Recognition of the UPF0235 protein HPP59_02200 by a minibinder

The target is the bacterial UPF0235 protein HPP59_02200, with the sequence: MDEIPETVISVKILPKSSRDEIIGMEEGICKVKIKAPPVDGKANKALIKVLAKEFNLPKKSIEIISGWTSRLKRVRISGLTQKDLTSLVSRLTS

The starting minibinder has the sequence: HFLFSDEVVERAYRFLRAILEHRGDHDKQQKAHQAAMKILEKAQKKLGLKPASREKIGAVLDEMIEAAAKYSSKEEAMAAFRKILRRLQ

Modelled complex:
């Protein structure tokens, strides 16, 4: 396969949400509110959808690589550079 | 001693390889992960071991996935699996 930049981020799922949304980036952890319960892969699907939308990337570019059953997850994002991540942090803190 | 059968270790390896081989297919990856969870849960029950929590089995599987990705040979990955799986005994 062609070499594509890959970035791994830590994501924390926050419960009790009315909608799915990225709410911030603190201490290297992307905090995401997810409405779906954290079972049967529903929260994981919603997380992938939210991240794909935020970074304007295909859903298949978003991969959970650890913490499949945990609120704290590591997510690999193909096509995301550290510069892109820095831009996101700037947008979310303004 | 290591209590899990070679069959359990190999079945876990196959499902965790499926996760690594189906990059970009979340549904297949999630199903493979769920299958691996069930393999370990059933293996503990069959051996009469105290059931580990989903969180602990999930953490064990996280390490096994890393080992499967790290080692180029099935035999090396499975040897790593045996070390990791002792935490479920």
């Amino acid at each position: 396969m062609d070499e594509i930049p890959e970035t791994v981020i830590s994501v924390k799922i926050l419960p009790k949400s009315s909608r799915d949304e990225i709410i911030g980036m603190e201490e290297g952890i992307c905090k995401v509110k997810i409405k779906a319960p954290p079972v049967d892969g529903k929260a994981n699907k919603a997380l992938i959808k939210v991240l794909a939308k935020e970074f304007n990337l295909p859903k298949k570019s978003i991969e959970i690589i650890s913490g499949w059953t945990s609120r704290l997850k590591r997510v690999r994002i193909s096509g995301l550079t550290q510069k892109d991540l820095t831009s996101l942090v700037s947008r979310l803190t303004s | 001693h290591f209590l899990f059968s070679d069959e359990v270790v190999e079945r876990a390896y196959r499902f965790l390889r499926a996760i690594l081989e189906h990059r970009g297919d979340h549904d297949k990856q999630q199903k493979a992960h769920q299958a691996a969870m069930k393999i370990l849960e059933k293996a503990q029950k069959k051996l009469g071991l105290k059931p580990a929590s989903r969180e602990k089995i999930g953490a064990v599987l996280d390490e096994m996935i890393e080992a499967a990705a790290k080692y180029s040979s099935k035999e090396e990955a499975m040897a790593a699996f045996r070390k990791i799986l002792r935490r479920l005994q």

All structures and binding effects described here are predicted by computation, and none was measured in a laboratory.

Binding with Met37Lys + Asp62Thr is predicted to worsen greatly relative to the starting design, the first incumbent. Met37, in the binder's second helix, only grazes target Thr69. Asp62, in the third helix, rests against target Ser66 and hydrogen bonds to the backbone of Gly67. The mutant has no reliable bound pose. Threonine may be too short to replace aspartate's hydrogen bond, and lysine adds a charge at the edge of the interface, but the two effects cannot be separated.

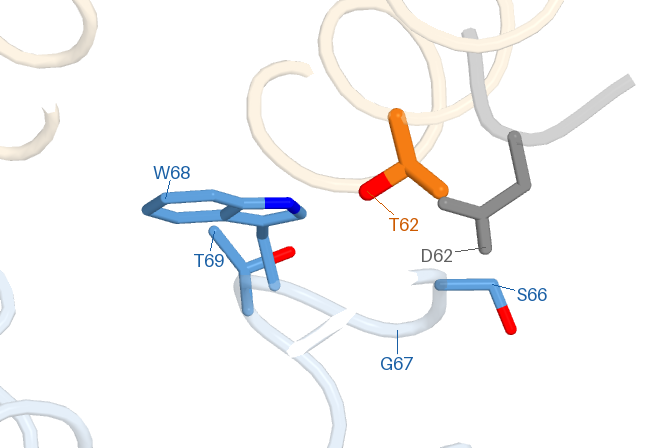
Asp62Thr near target Ser66, Gly67, Trp68 and Thr69, with the old side chain in gray, the new one in orange and target residues in blue. Here and below, any dashes link polar atoms that lie close in one sampled model; the text counts only contacts that most of the models share.

The binder with Asp27Met + Arg54Phe roughly matches the incumbent in predicted binding. In the second helix, methionine gives up Asp27's salt bridge to target Lys45 and finds no lasting partner. In the third, phenylalanine packs against target Thr69, which arginine only brushed. A salt bridge from binder Glu66 to target Arg74 also disappears. The new packing may offset the lost charge pairs, and the incumbent stays.

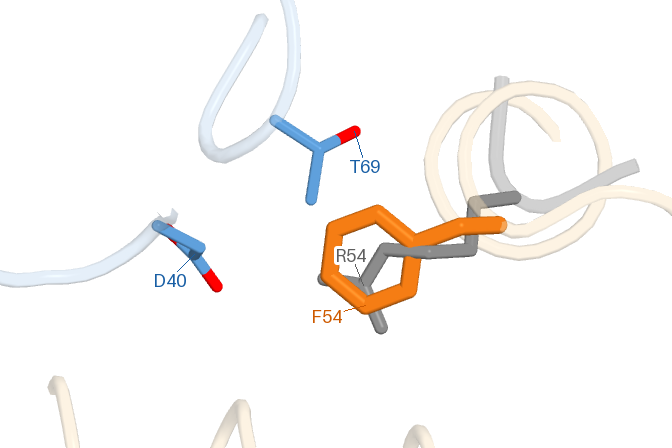
Arg54Phe beside target Asp40 and Thr69.

With His33Arg + Asp62Tyr in place, the binder is expected to bind far more weakly. His33, in the second helix, lies against target Trp68, while Asp62 holds the backbone of the same target loop. No dependable pose emerges once both are enlarged. Crowding of that loop is a plausible cause, although either mutation could be responsible.

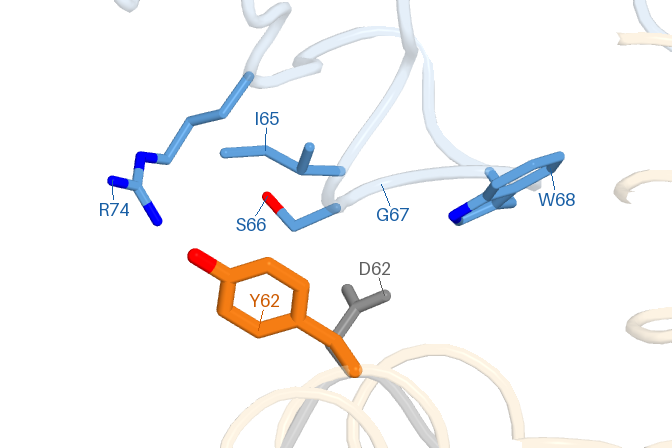
Asp62Tyr laid onto the earlier design's pose, near target Ser66, Gly67, Trp68 and Arg74.

Predicted binding with Arg23Tyr + His26Arg falls sharply. Arg23, in the loop between the binder's first two helices, forms salt bridges with target Glu6 and Glu63 and a hydrogen bond to Ser78. His26, early in the second helix, packs against target Lys45 and Ile48. The mutant cannot be placed with confidence. Tyrosine cannot form salt bridges, and the new arginine may be repelled by Lys45, so both mutations are suspect.

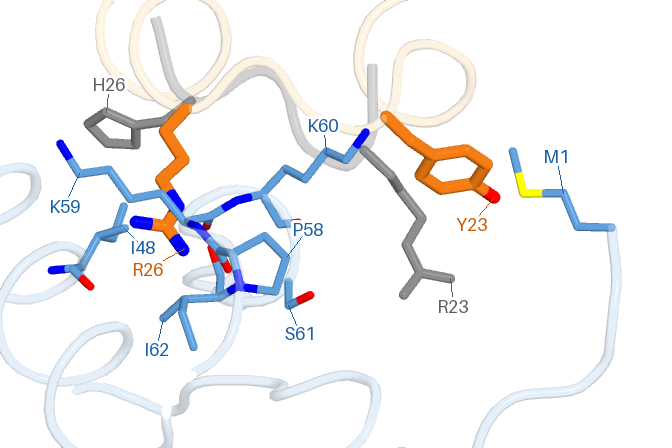
Arg23Tyr + His26Arg laid onto the earlier design's pose, near target Ile48, Lys59, Lys60 and Ile62.

The binder with Gln34Asn + Met37Ala falls far short of the incumbent in the predictions. Both mutations shorten side chains on the second helix, where Gln34 lightly touches target Asp40 and Gly41 and Met37 lightly touches Thr69. The bound pose becomes uncertain. Such faint contacts do not explain so large a loss.

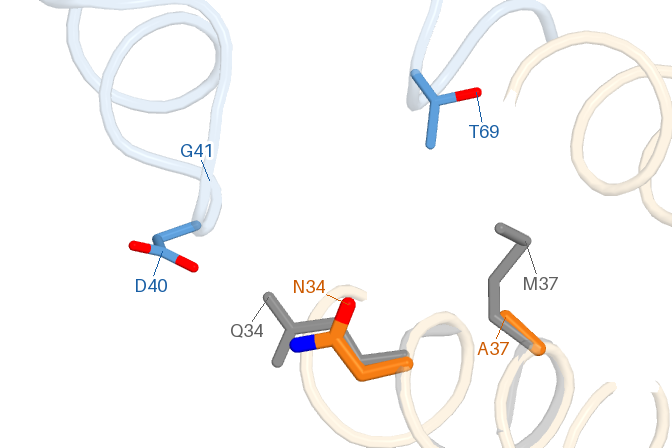
Gln34Asn + Met37Ala laid onto the earlier design's pose, near target Asp40, Gly41 and Thr69.

With Gln29Lys + Arg54Lys in place, the binder is expected to bind less well. Gln29, in the second helix, packs against target Trp68, whereas Arg54 has only its marginal contact with Thr69. The mutant yields no trustworthy pose. Since position 54 keeps its charge and has already accepted phenylalanine, disturbed packing at position 29 seems the likelier cause, though it is not isolated.

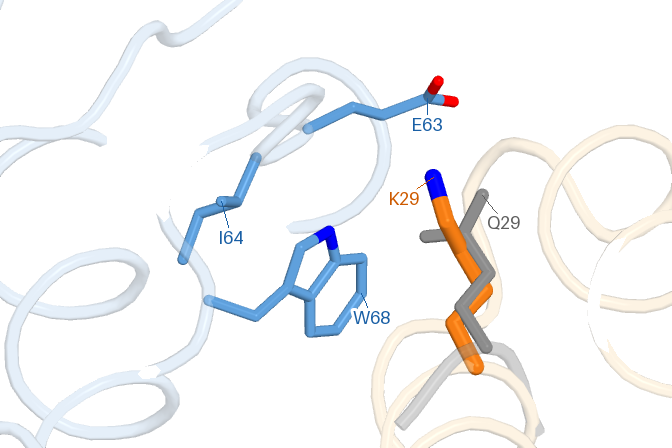
Gln29Lys near target Glu63, Ile64 and Trp68.

Binding with Ile19Glu + Met37Ser is computed to be much weaker. Ile19, in the first helix, skims target Trp68, and Met37 skims Thr69. Both hydrophobic side chains become polar, and no clear pose remains. A carboxylate is a poor partner for the face of an indole ring, and the lost nonpolar bulk might also unsettle the binder's own helices.

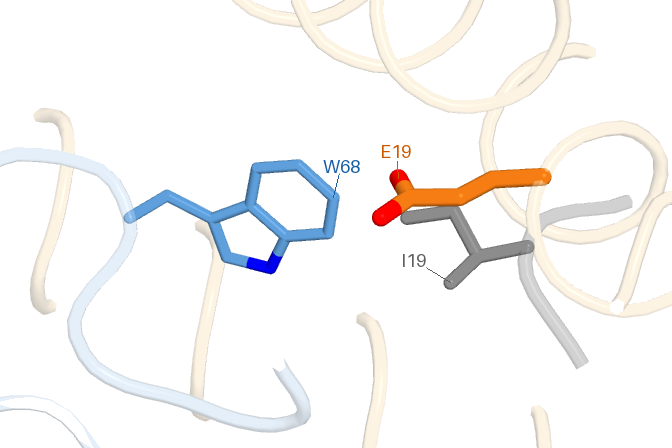
Ile19Glu beside target Trp68.

The binder with His26Val + Gln29Met is predicted to underperform the incumbent. The original residues cover target Lys45 and Ile48 from position 26 and Trp68 from position 29, and the mutant's placement is unresolved. Added hydrophobicity is not sufficient here. Valine may be too short to span the gap, or methionine may fit less well than glutamine.

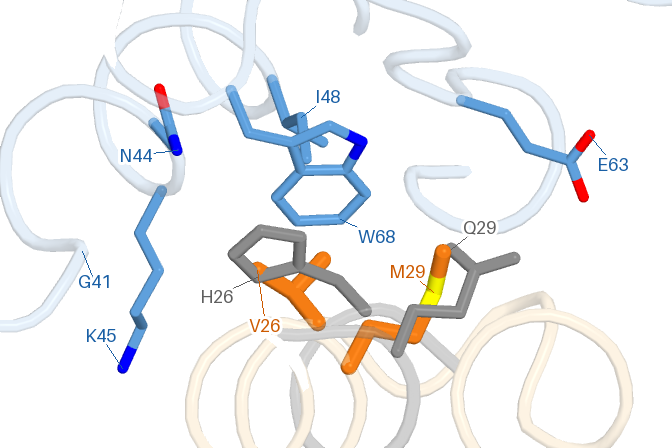
His26Val + Gln29Met near target Lys45, Ile48, Glu63 and Trp68.

With Arg23Leu alone in place, the binder is expected to bind much more poorly. Leucine can reproduce neither the salt bridges to target Glu6 and Glu63 nor the hydrogen bond to Ser78, and no convincing pose survives. Removing the like charge near target Arg76 evidently does not compensate. Together with the tyrosine design, this suggests that Arg23 is an electrostatic anchor.

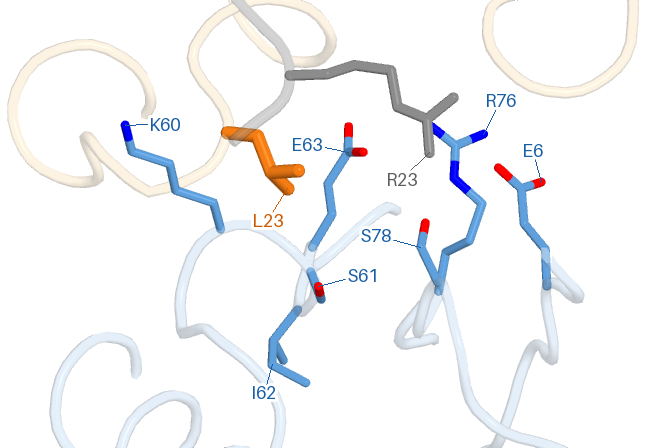
Arg23Leu near target Glu6, Glu63, Arg76 and Ser78.

Binding with His33Asn is predicted to worsen. Histidine lays its ring against target Trp68, and with asparagine the pose is no longer well defined. The smaller polar amide probably offers too little packing surface, and it is also less favorable in a helix.

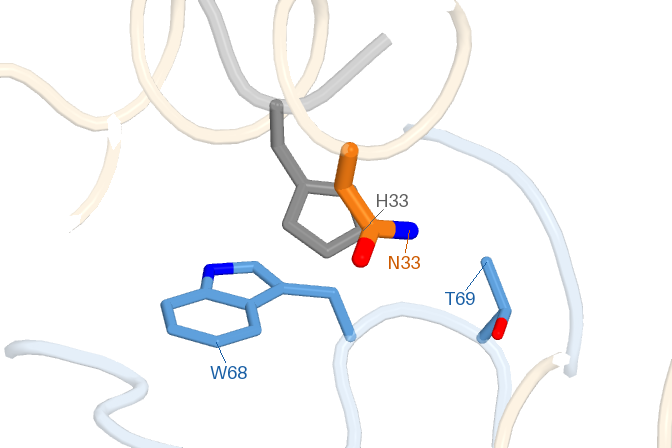
His33Asn beside target Trp68 and Thr69.

The binder with Met37Phe + Glu41Arg is predicted to outbind the incumbent and takes its place. The contacts do not explain the gain: Phe37 drops methionine's faint touch on target Thr69, position 41 has no steady target partner before or after, and binder Glu66 loses its salt bridge to target Arg74. An aromatic side chain may support the second helix, or the charge reversal may suit the target's surface. Both mutations are carried forward.

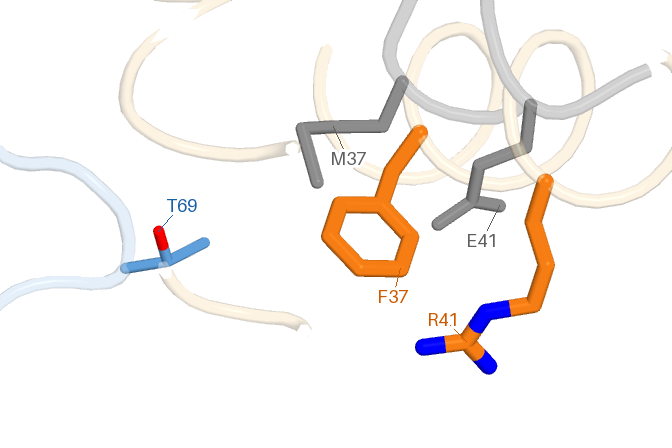
Met37Phe + Glu41Arg, with target Thr69.

With Gly58Pro in place, the binder is expected to bind more weakly than the new incumbent. Proline, in the third helix, turns a glancing contact with target Thr69 into packing, and binder Ile65 gains contact with target Trp68. However, binder Asp62 leaves target Ser66 and shifts its hydrogen bond from the backbone of Gly67 to that of Trp68. Proline lacks the amide hydrogen that a helix needs, so distortion may outweigh the extra packing.

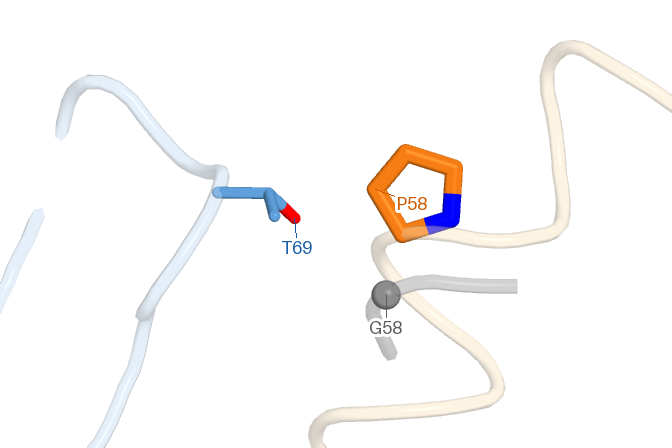
Gly58Pro beside target Thr69.

Predicted binding with Glu66Asp holds about level. This third-helix position already lacks a steady target contact in the incumbent, and the shorter acid makes none either. Little is at stake, and glutamate is retained.

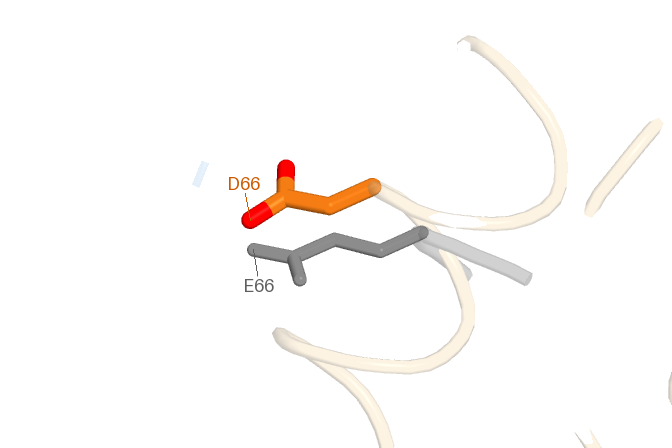
Glu66Asp, with no target residue close enough to be drawn.

The binder with His33Leu + Leu61Ile surpasses the incumbent in predicted binding, and both mutations are kept. The pose shifts. Leu33 packs against target Thr69, whereas histidine lay on Trp68, and Ile61 in the third helix just reaches Thr69, with which leucine had no steady contact. Binder Ile19 now packs on target Trp68, and binder His26 gains packing and a backbone hydrogen bond at target Lys59. In exchange, binder Gln30 loses target Asn44 and Trp68, and binder Asp62 loses target Ser66. A more nonpolar surface may seat the target loop better, but neither mutation can claim the gain alone.

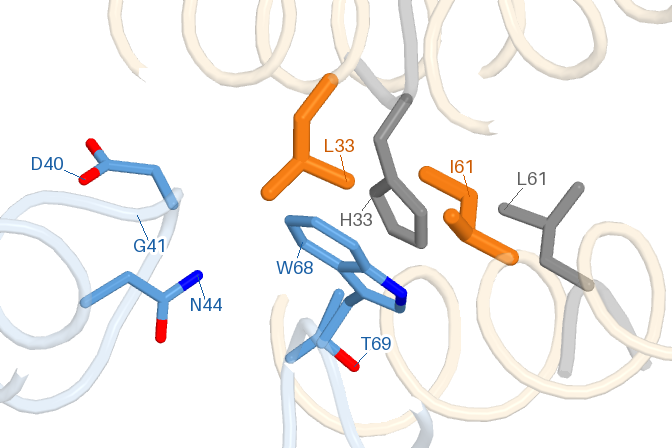
His33Leu + Leu61Ile near target Asp40, Asn44, Trp68 and Thr69.

With His26Ile in place, the binder is expected to bind more tightly, and this design becomes the incumbent. Histidine had packed against target Ile48 and Lys59 and hydrogen bonded to the backbones of Lys59 and Ile62. Isoleucine gives up those bonds and packs against target Lys45, Ile48 and Trp68, while binder Gln30 recovers its hydrogen bond to target Asn44. The site appears to favor a nonpolar side chain that bridges the target's helix and its tryptophan. The earlier valine was one carbon smaller, but it also came with another mutation and before the pose shifted.

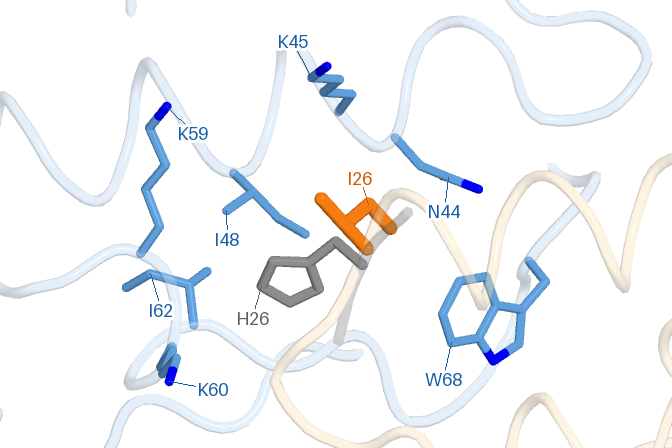
His26Ile near target Lys45, Ile48, Lys59 and Trp68.

Binding with Glu7Arg + Arg54Ser is predicted to improve, and the pair is adopted. Position 7, in the first helix, has no lasting target contact with either residue. Arg54 had none in the incumbent, but serine hydrogen bonds to target Asp40. Three more binder residues gather on that aspartate: Gln34 bonds to its backbone, Phe37 packs against it and Arg41 forms a salt bridge. Binder Leu33 loses its packing on target Trp68 and Thr69. The small serine may let the Asp40 loop approach more closely, although an electrostatic contribution from Arg7 cannot be excluded.

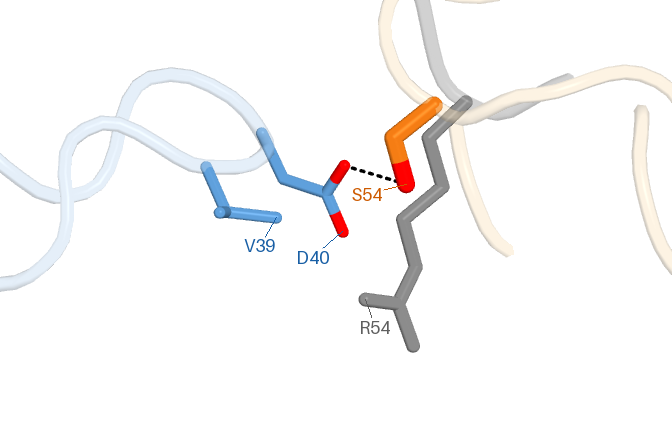
Arg54Ser beside target Val39 and Asp40.

This design is the best overall, with a confidently modelled interface and far better predicted binding than the start. It carries Glu7Arg + His26Ile + His33Leu + Met37Phe + Glu41Arg + Arg54Ser + Leu61Ile.

Its sequence is: HFLFSDRVVERAYRFLRAILEHRGDIDKQQKALQAAFKILRKAQKKLGLKPASSEKIGAVIDEMIEAAAKYSSKEEAMAAFRKILRRLQ

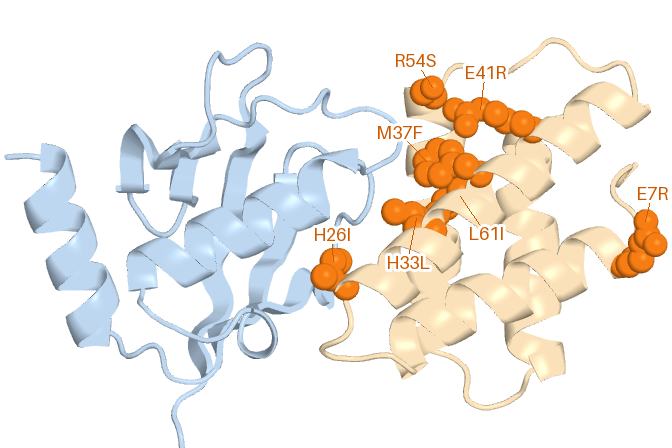
The whole final complex, with the target in pale blue, the binder in pale orange and the side chains that differ from the start as orange spheres.

The predictions favor a binder that encloses the target's Trp68 and Thr69 loop and makes polar contacts around it. Binder Ile19, Ile26, Gln29 and Ile65 supply uncharged packing surface for Trp68, and Phe37 and Ile61 do so for Thr69. Binder Asp62 hydrogen bonds to the target backbone from Trp68 to Ser70, and Gly58 adds a backbone hydrogen bond to Thr69. Along the target's helix, binder Ile26 covers Lys45 and Ile48, Gln30 bonds to Asn44, and Asp27 pairs with Lys45, though that salt bridge appears replaceable. Target Glu63 calls for arginine at binder position 23. Target Asp40 is best served by a small hydroxyl at binder position 54, an amide at 34, an aromatic ring at 37 and a positive charge at 41.

The clearest changes to avoid are removing the charge of Arg23, placing asparagine at position 33 and putting proline at position 58. Replacing Asp62 or Gln29, charging position 19 or 26, and making position 37 small or polar also look unfavorable, although that evidence comes only from paired mutations.